# Mutating an antibody Fv against a DUF3343 protein

The target is a DUF3343 domain-containing protein from Candidatus Faecivivens.

Target (residues unprefixed): MQTLLTVKSITYAQKGQQFLEKYWIHSSVVPTPEMISKRGCSYALLVRGDADRAEKLLEQVGIQVLGKYPYPLRKGTDR

Starting Fv (heavy chain H:, light chain L:, each numbered sequentially): VH: QVQLQQPGAELVKPGASVKLSCKASGYTFTDYAMNWVKQRPGQGLEWIGNIFVRFRLTNYNEKFKRKATLTVDTSSSTAYMQLSSLTSDDSAVYYCVRADMDIKTLDYWGQGTLVTVSA VL: DIVMTQAAPSVSVTPGESVSISCRSSKSLLYSNGYNYLYWFLQRPGQSPQLLIYRASNRFSGVPDRFSGSGSGTAFTLRISRVEAEDVGVYYCLQGLELPFTFGAGTKLELK

Here is the predicted structure of the unmutated complex.
């Protein structure tokens, strides 16, 4: 199970990945897919496993999660 | 010196619950994770779950999700595991094990608590 | 769950000689950061396990240099050179890549 957690910048994505790794939550920094971004200029964390736990941790350290989407994206996930 | 102090033994009856303790000393308790591992006599090791102390974030092996509950008391630097609805299959040695979150090691083990479930 | 296999339930070695203990995983333990999340522990008779090797090849503090770990991906080896009486016990591998963390069944080292 994989989930995209969108964040406001590549810096937040990179810091978020390093923080989640500390807690054995594996993730990758990826460009936000165009299906859910008007321009693919933002970044997301592709989280394997428990994305709700990842979101909670990120917010506790001041990394705002802007969107949460199942991956692979489904038809109609273009918001 | 890092130390994880566990009681040596617990004798309990079937159907009861037991709360096992693990008193940590010699390090900053909130900077580490505490893992719990089961070892039945003559058998290997099973990971039960862990708790990341600072945010009290728990992870459970699905096999033990309805058996074990992990908590901590940061004021006493003590981790706890409660085992519920005990059966003979729960008779084992239970270890607490510290995990370093930066280098990702299960580095220091308690001496284990022998839990015996008998009528 | 990642299955960890230690094919040999025991090994026998003459003191002073070398032995290797194998561990295989059902899935690659090599993570994108370049680390293999494979660990080796020794449980001496009547004692709790102790960490020997972390991330496949790094000796933990205080572990003699005659212990070495190697391997990557799905196959890993613990080598013990100049085996001593204090090395007797059961050796376990552990994967720490994915939850639940899982152990191999153990390999007992005995002296001839």
């Amino acid at each position: 199970m994989q989930t995209l957690l969108t964040v406001k910048s590549i810096t937040y994505a990179q810091k978020g990945q390093q923080f989640l790794e500390k807690y054995w939550i594996h993730s990758s920094v990826v460009p936000t897919p165009e299906m859910i971004s008007k321009r693919g200029c933002s970044y997301a964390l592709l989280v394997r496993g428990d994305a709700d736990r990842a979101e909670k941790l990120l917010e506790q350290v001041g990394i705002q999660v802007l969107g949460k989407y199942p991956y692979p994206l489904r038809k109609g996930t273009d918001r | 010196q890092v130390q994880l102090q566990q009681p040596g033994a617990e004798l309990v009856k079937p159907g009861a619950s037991v709360k096992l303790s693990c008193k940590a000393s010699g390090y900053t308790f909130t900077d580490y994770a505490m893992n719990w591992v089961k070892q039945r006599p003559g058998q290997g090791l099973e990971w039960i779950g862990n708790i990341f102390v600072r945010f009290r974030l728990t992870n459970y092996n699905e096999k033990f999700k309805r058996k074990a509950t992990l908590t901590v008391d940061t004021s006493s630097s003590t981790a706890y595991m409660q085992l519920s609805s005990l059966t003979s299959d729960d008779s084992a040695v239970y270890y607490c094990v510290r995990a370093d979150m930066d280098i990702k090691t299960l580095d220091y083990w308690g001496q284990g608590t022998l839990v015996t479930v008998s009528a | 769950d990642i299955v960890m296999t230690q094919a040999a339930p025991s090994v026998s070695v003459t003191p002073g000689e070398s032995v290797s203990i194998s561990c295989r995983s059902s899935k690659s333990l090599l993570y994108s950061n370049g680390y293999n999340y494979l660990y080796w522990f020794l449980q001496r008779p009547g004692q709790s396990p102790q960490l020997l090797i972390y991330r496949a090849s790094n000796r933990f503090s205080g572990v003699p240099d005659r212990f070495s770990g190697s391997g990557s991906g799905t196959a890993f080896t613990l080598r013990i050179s100049r085996v001593e009486a204090e090395d007797v016990g059961v050796y376990y591998c552990l994967q720490g890549l994915e939850l639940p963390f899982t152990f191999g069944a153990g390999t007992k080292l005995e002296l001839k």

All structures here are computed, so every effect on binding is a prediction rather than a measurement.

## L:N33Y

L:N33 in CDR-L1 only grazes target E21. What happens with tyrosine there?

Prediction: The modelled interaction gets much weaker, and the starting design remains the incumbent. No reliable pose emerges; the ring may be too bulky here.

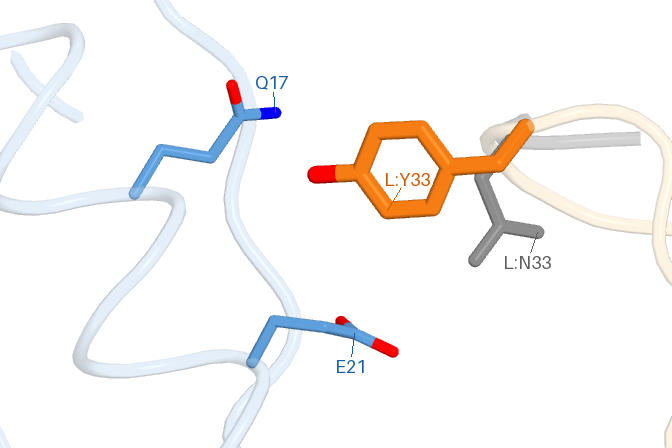
L:N33Y overlaid on the incumbent's pose near target Q17 and E21, with the old side chain gray, the new one orange and target residues blue. These views use one predicted model apiece and draw its polar contacts as dashes; the text counts only contacts that most of the models share.

## L:G96N

The backbone of L:G96 in CDR-L3 hydrogen-bonds to target W24. How does asparagine fare?

Prediction: It weakens the modelled interaction and is dropped. The mutant's placement is uncertain, but the present surroundings may accommodate a side chain poorly.

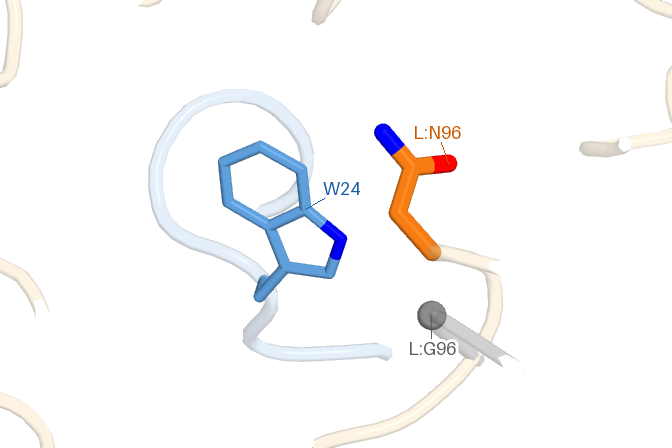
L:G96N with target W24.

## H:R56I and H:M101G

H:R56 in CDR-H2 has no consistent target contact, while H:M101 in CDR-H3 rests against K22 and Y23. What do isoleucine and glycine do?

Prediction: A much weaker modelled interaction leaves the incumbent in place. There is no dependable pose. Lost methionine packing is a plausible cause, though this mutant cannot separate the mutations.

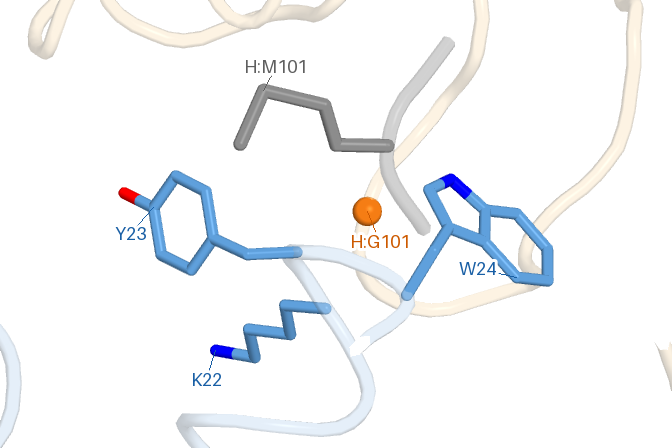
H:M101G with target K22, Y23 and W24.

## H:D102S and L:F101Y

H:D102 in CDR-H3 forms a salt bridge with K22, and L:F101 in CDR-L3 lies against W24. What if they become serine and tyrosine?

Prediction: The pair is discarded, as the modelled interaction gets far weaker. No convincing pose results. Serine removes a charge and tyrosine adds a hydroxyl to a nonpolar contact; either could be responsible.

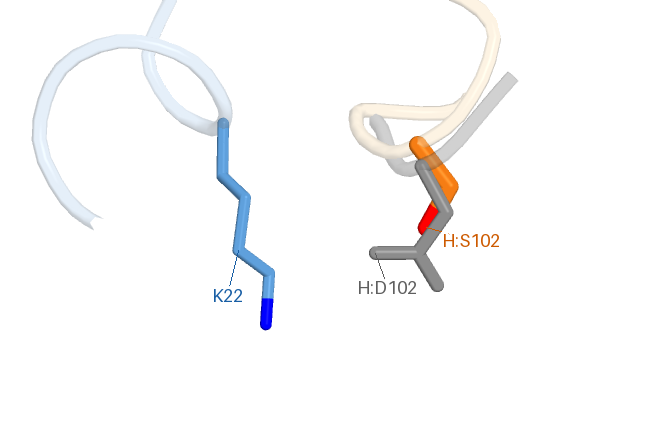
H:D102S with target K22.

## H:M101D

H:M101 leans on K22 and Y23. How does aspartate compare?

Prediction: The modelled interaction becomes much weaker, so methionine stays. The pose is unresolved. Despite the charge on K22, this site probably prefers nonpolar packing against the lysine's carbon chain and the tyrosine ring, which glycine also lacks.

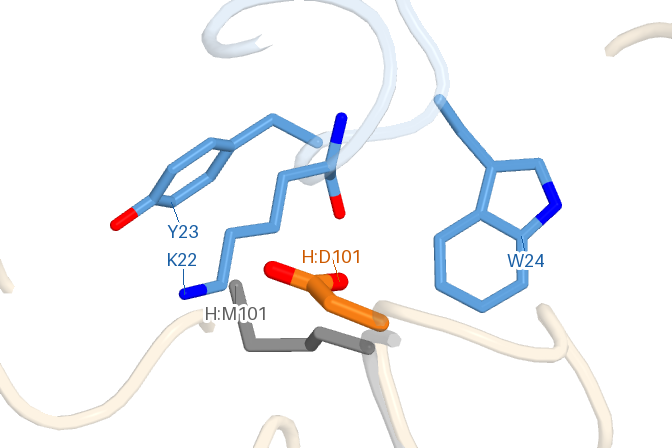
H:M101D overlaid on the incumbent's pose, with target K22, Y23 and W24.

## L:P100S

L:P100 in CDR-L3 makes no lasting target contact. What does serine do here?

Prediction: The modelled interaction gets stronger, and this mutant becomes the incumbent. Serine makes no lasting contact either, but H:N59 gains a hydrogen bond to R53 and L:L99 settles against W24. Meanwhile, H:A99 loses its packing with W24, and L:Y37 its hydrogen bond to E21. Removing proline's backbone constraint may let the loop rearrange.

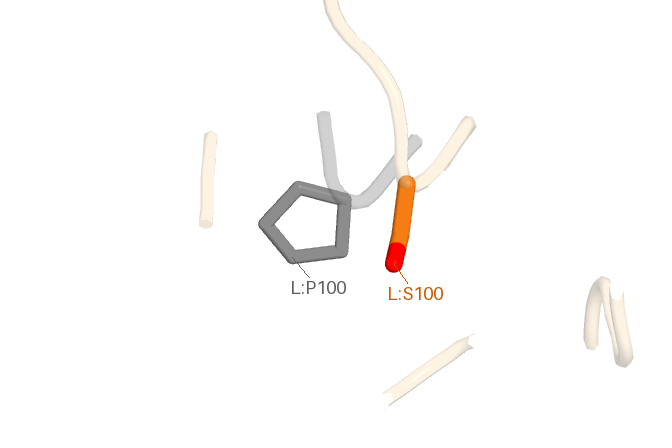
L:P100S, with no target residue near enough to draw.

## L:L99F

L:L99 in CDR-L3 now touches W24. What follows from phenylalanine?

Prediction: A stronger modelled interaction carries L:L99F into the incumbent. The partner is still W24, whose flat indole probably fits better against a broad aromatic ring than against branched leucine.

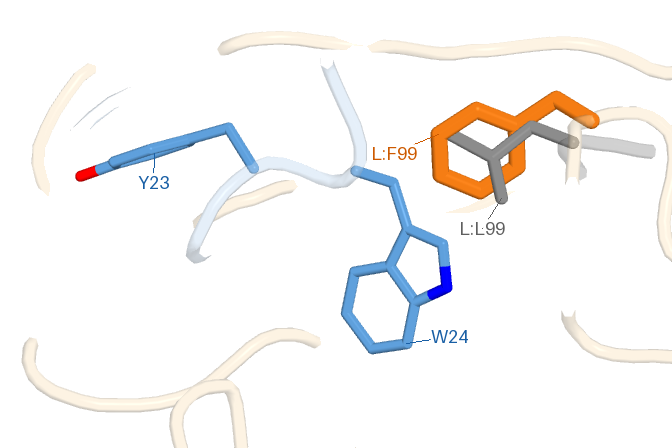
L:L99F with target Y23 and W24.

## H:A99V and L:G96N

H:A99 in CDR-H3 just brushes W24, to which L:G96 makes a backbone hydrogen bond. How do valine and asparagine fare together?

Prediction: They strengthen the modelled interaction, and both are kept. Valine packs against W24, perhaps filling a gap, while asparagine preserves the backbone bond. L:G96N alone is unfavorable in the starting design, so either valine outweighs its cost or the altered surroundings suit it. Neither mutation can be credited separately.

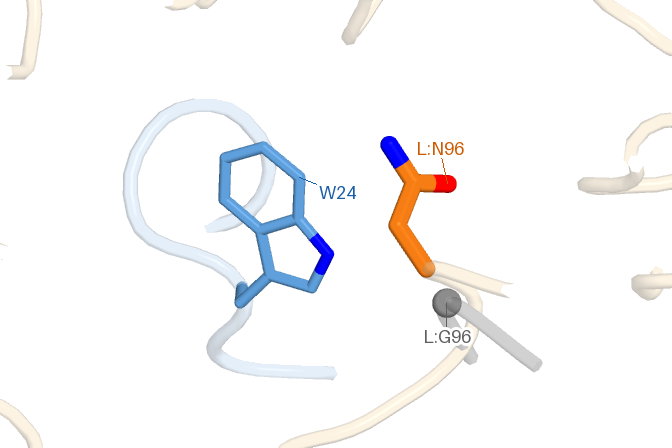
L:G96N beside target W24.

## L:L97F

L:L97 in CDR-L3 has only glancing contact with W24 and H26 in the incumbent. What does phenylalanine change?

Prediction: The modelled interaction turns much weaker, and leucine stays. The ring hardly reaches those residues either, while H:K104 gains packing with K22. These contacts do not explain the loss.

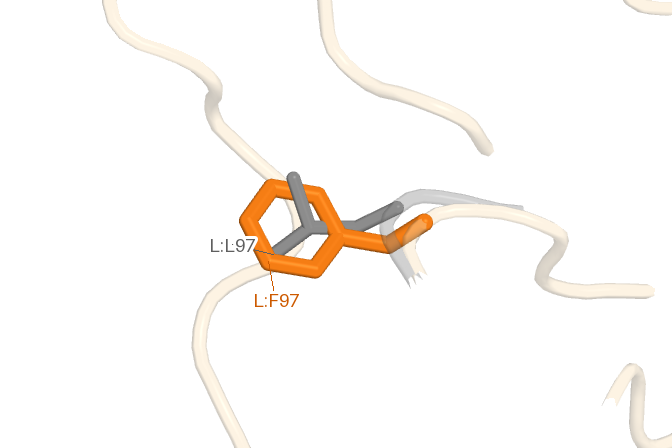
L:L97F, with no target residue close enough to show.

## H:A33S

H:A33 in CDR-H1 lacks a regular target contact. What is the effect of serine?

Prediction: The modelled interaction is about the same, and the incumbent stands. The added hydroxyl finds no steady partner on the target.

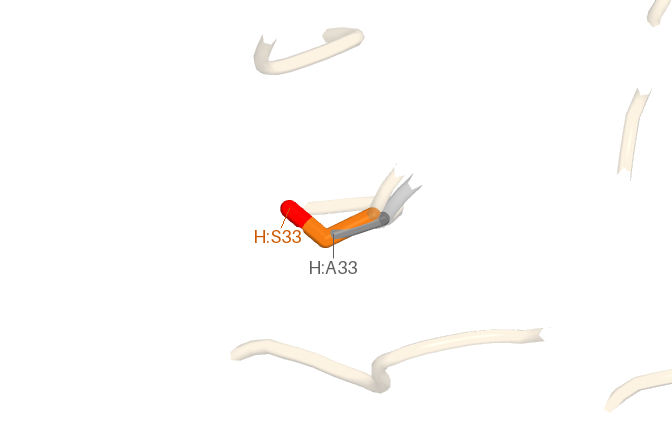
H:A33S, with no target residue in drawing range.

## H:F52W and L:F99R

H:F52 in CDR-H2 sits against Y23 and W24, and L:F99 against W24. What happens with tryptophan and arginine?

Prediction: Together they make the modelled interaction far weaker, and neither is kept. Tryptophan leaves W24 and contacts target Y23, R53 and L57. Arginine still touches W24 but brings positive charge near R53. Elsewhere, H:M101 picks up W24, and H:K104 gains packing with K22 but loses its E21 salt bridge. Repulsion, extra bulk or both may be to blame.

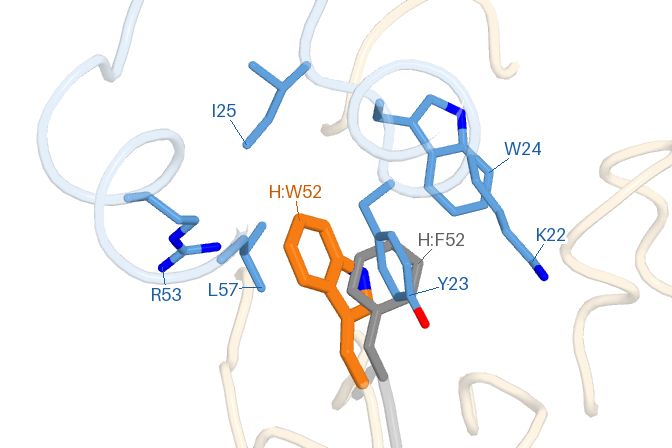
H:F52W with target K22, Y23, W24, I25, R53 and L57.

## H:M34I and H:V53I

Neither H:M34 in CDR-H1 nor H:V53 in CDR-H2 consistently touches the target. What if both become isoleucine?

Prediction: Little changes in the modelled interaction, so the incumbent remains. Both stay off the interface, which probably makes these hydrophobic swaps easy to tolerate.

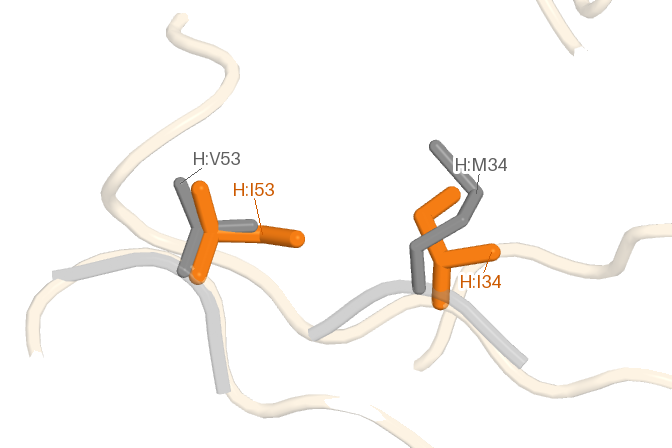
H:M34I and H:V53I, with no target residue near enough to appear.

## H:M34I

H:M34 has no stable target partner. How does isoleucine fare alone?

Prediction: The modelled interaction holds roughly level, and methionine is retained. No contact appears, and the result suggests that the preceding pair hides no opposing effects.

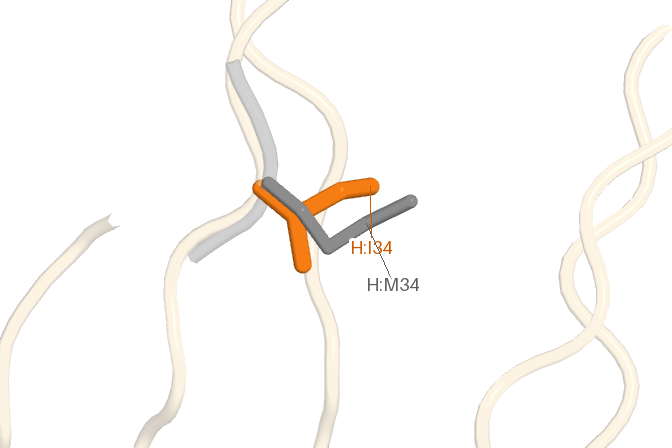
H:M34I, too far from the target for its residues to be drawn.

## H:R56V

H:R56 does not steadily engage the target. What does valine do?

Prediction: It leaves the modelled interaction essentially unchanged and is not adopted. Valine also lacks a target partner. This tolerance points toward H:M101G as the trouble in its pairing with H:R56I, although the substitution and background differ.

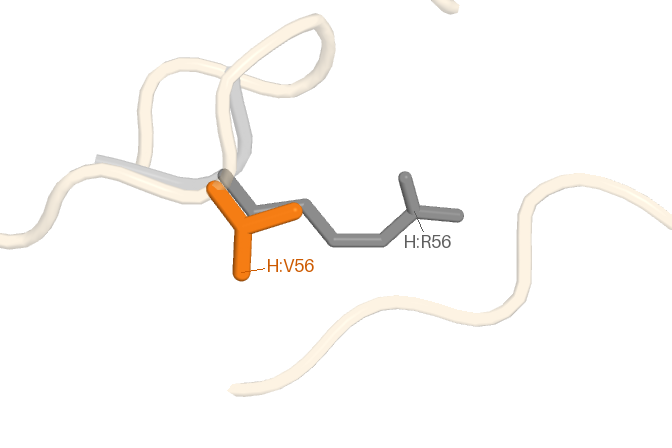
H:R56V, with no target residue nearby to draw.

## H:A33S and H:R56V

H:A33 and H:R56 both lack persistent target contacts. What comes of combining serine and valine?

Prediction: The incumbent stays, since the modelled interaction is much the same. Neither new residue engages the target, which likely explains the indifference.

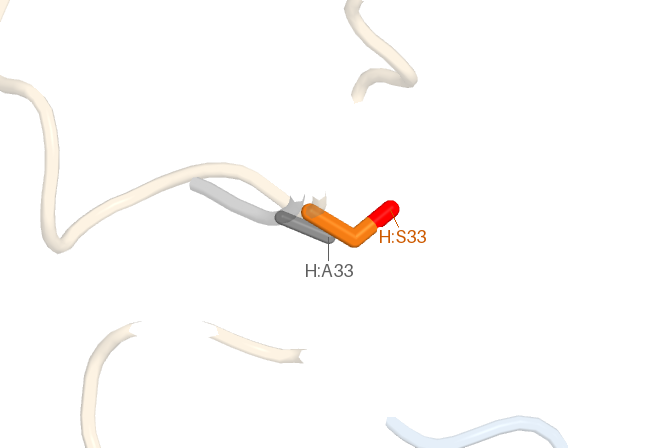
H:A33S, with no target residue close enough to include.

## The final design

The best design carries L:P100S, L:L99F, H:A99V and L:G96N, and its modelled interaction is much stronger than the starting design's.

Final Fv: VH: QVQLQQPGAELVKPGASVKLSCKASGYTFTDYAMNWVKQRPGQGLEWIGNIFVRFRLTNYNEKFKRKATLTVDTSSSTAYMQLSSLTSDDSAVYYCVRVDMDIKTLDYWGQGTLVTVSA VL: DIVMTQAAPSVSVTPGESVSISCRSSKSLLYSNGYNYLYWFLQRPGQSPQLLIYRASNRFSGVPDRFSGSGSGTAFTLRISRVEAEDVGVYYCLQNLEFSFTFGAGTKLELK

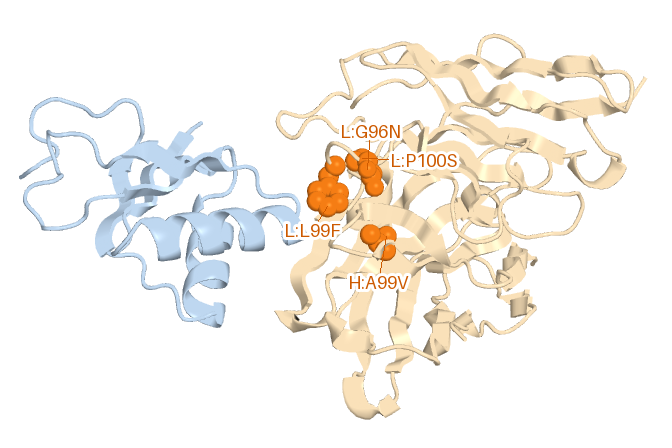
The final complex, with the target pale blue, the binder pale orange and side chains that differ from the start as orange spheres.

## What this target wants

The predictions favor a largely hydrophobic enclosure for the target's loop residue W24: phenylalanines at H:52, L:99 and L:101, compact H:V99, and a backbone hydrogen bond from L:96. They also prefer serine to proline at L:100, apparently for loop shape.

Along the target's helices, the favored design lays nonpolar side chains: H:F55 against F19, Y23, L57 and Q60; H:L57 against Y23, R53 and L57; and H:M101 against K22 and Y23. Complementary charges pair H:D102 with K22 and H:K104 with E21. Hydrogen bonds link H:N59 and the H:T58 backbone to R53, and L:Y31 to E21 and H26. Most of these preferences rest on contacts rather than isolated mutations.

The predictions disfavor aspartate at H:101, tyrosine at L:33 and phenylalanine at L:97. On evidence from paired mutations only, they also caution against glycine at H:101, losing the H:D102 charge, tyrosine at L:101, tryptophan at H:52 and positive charge near target R53.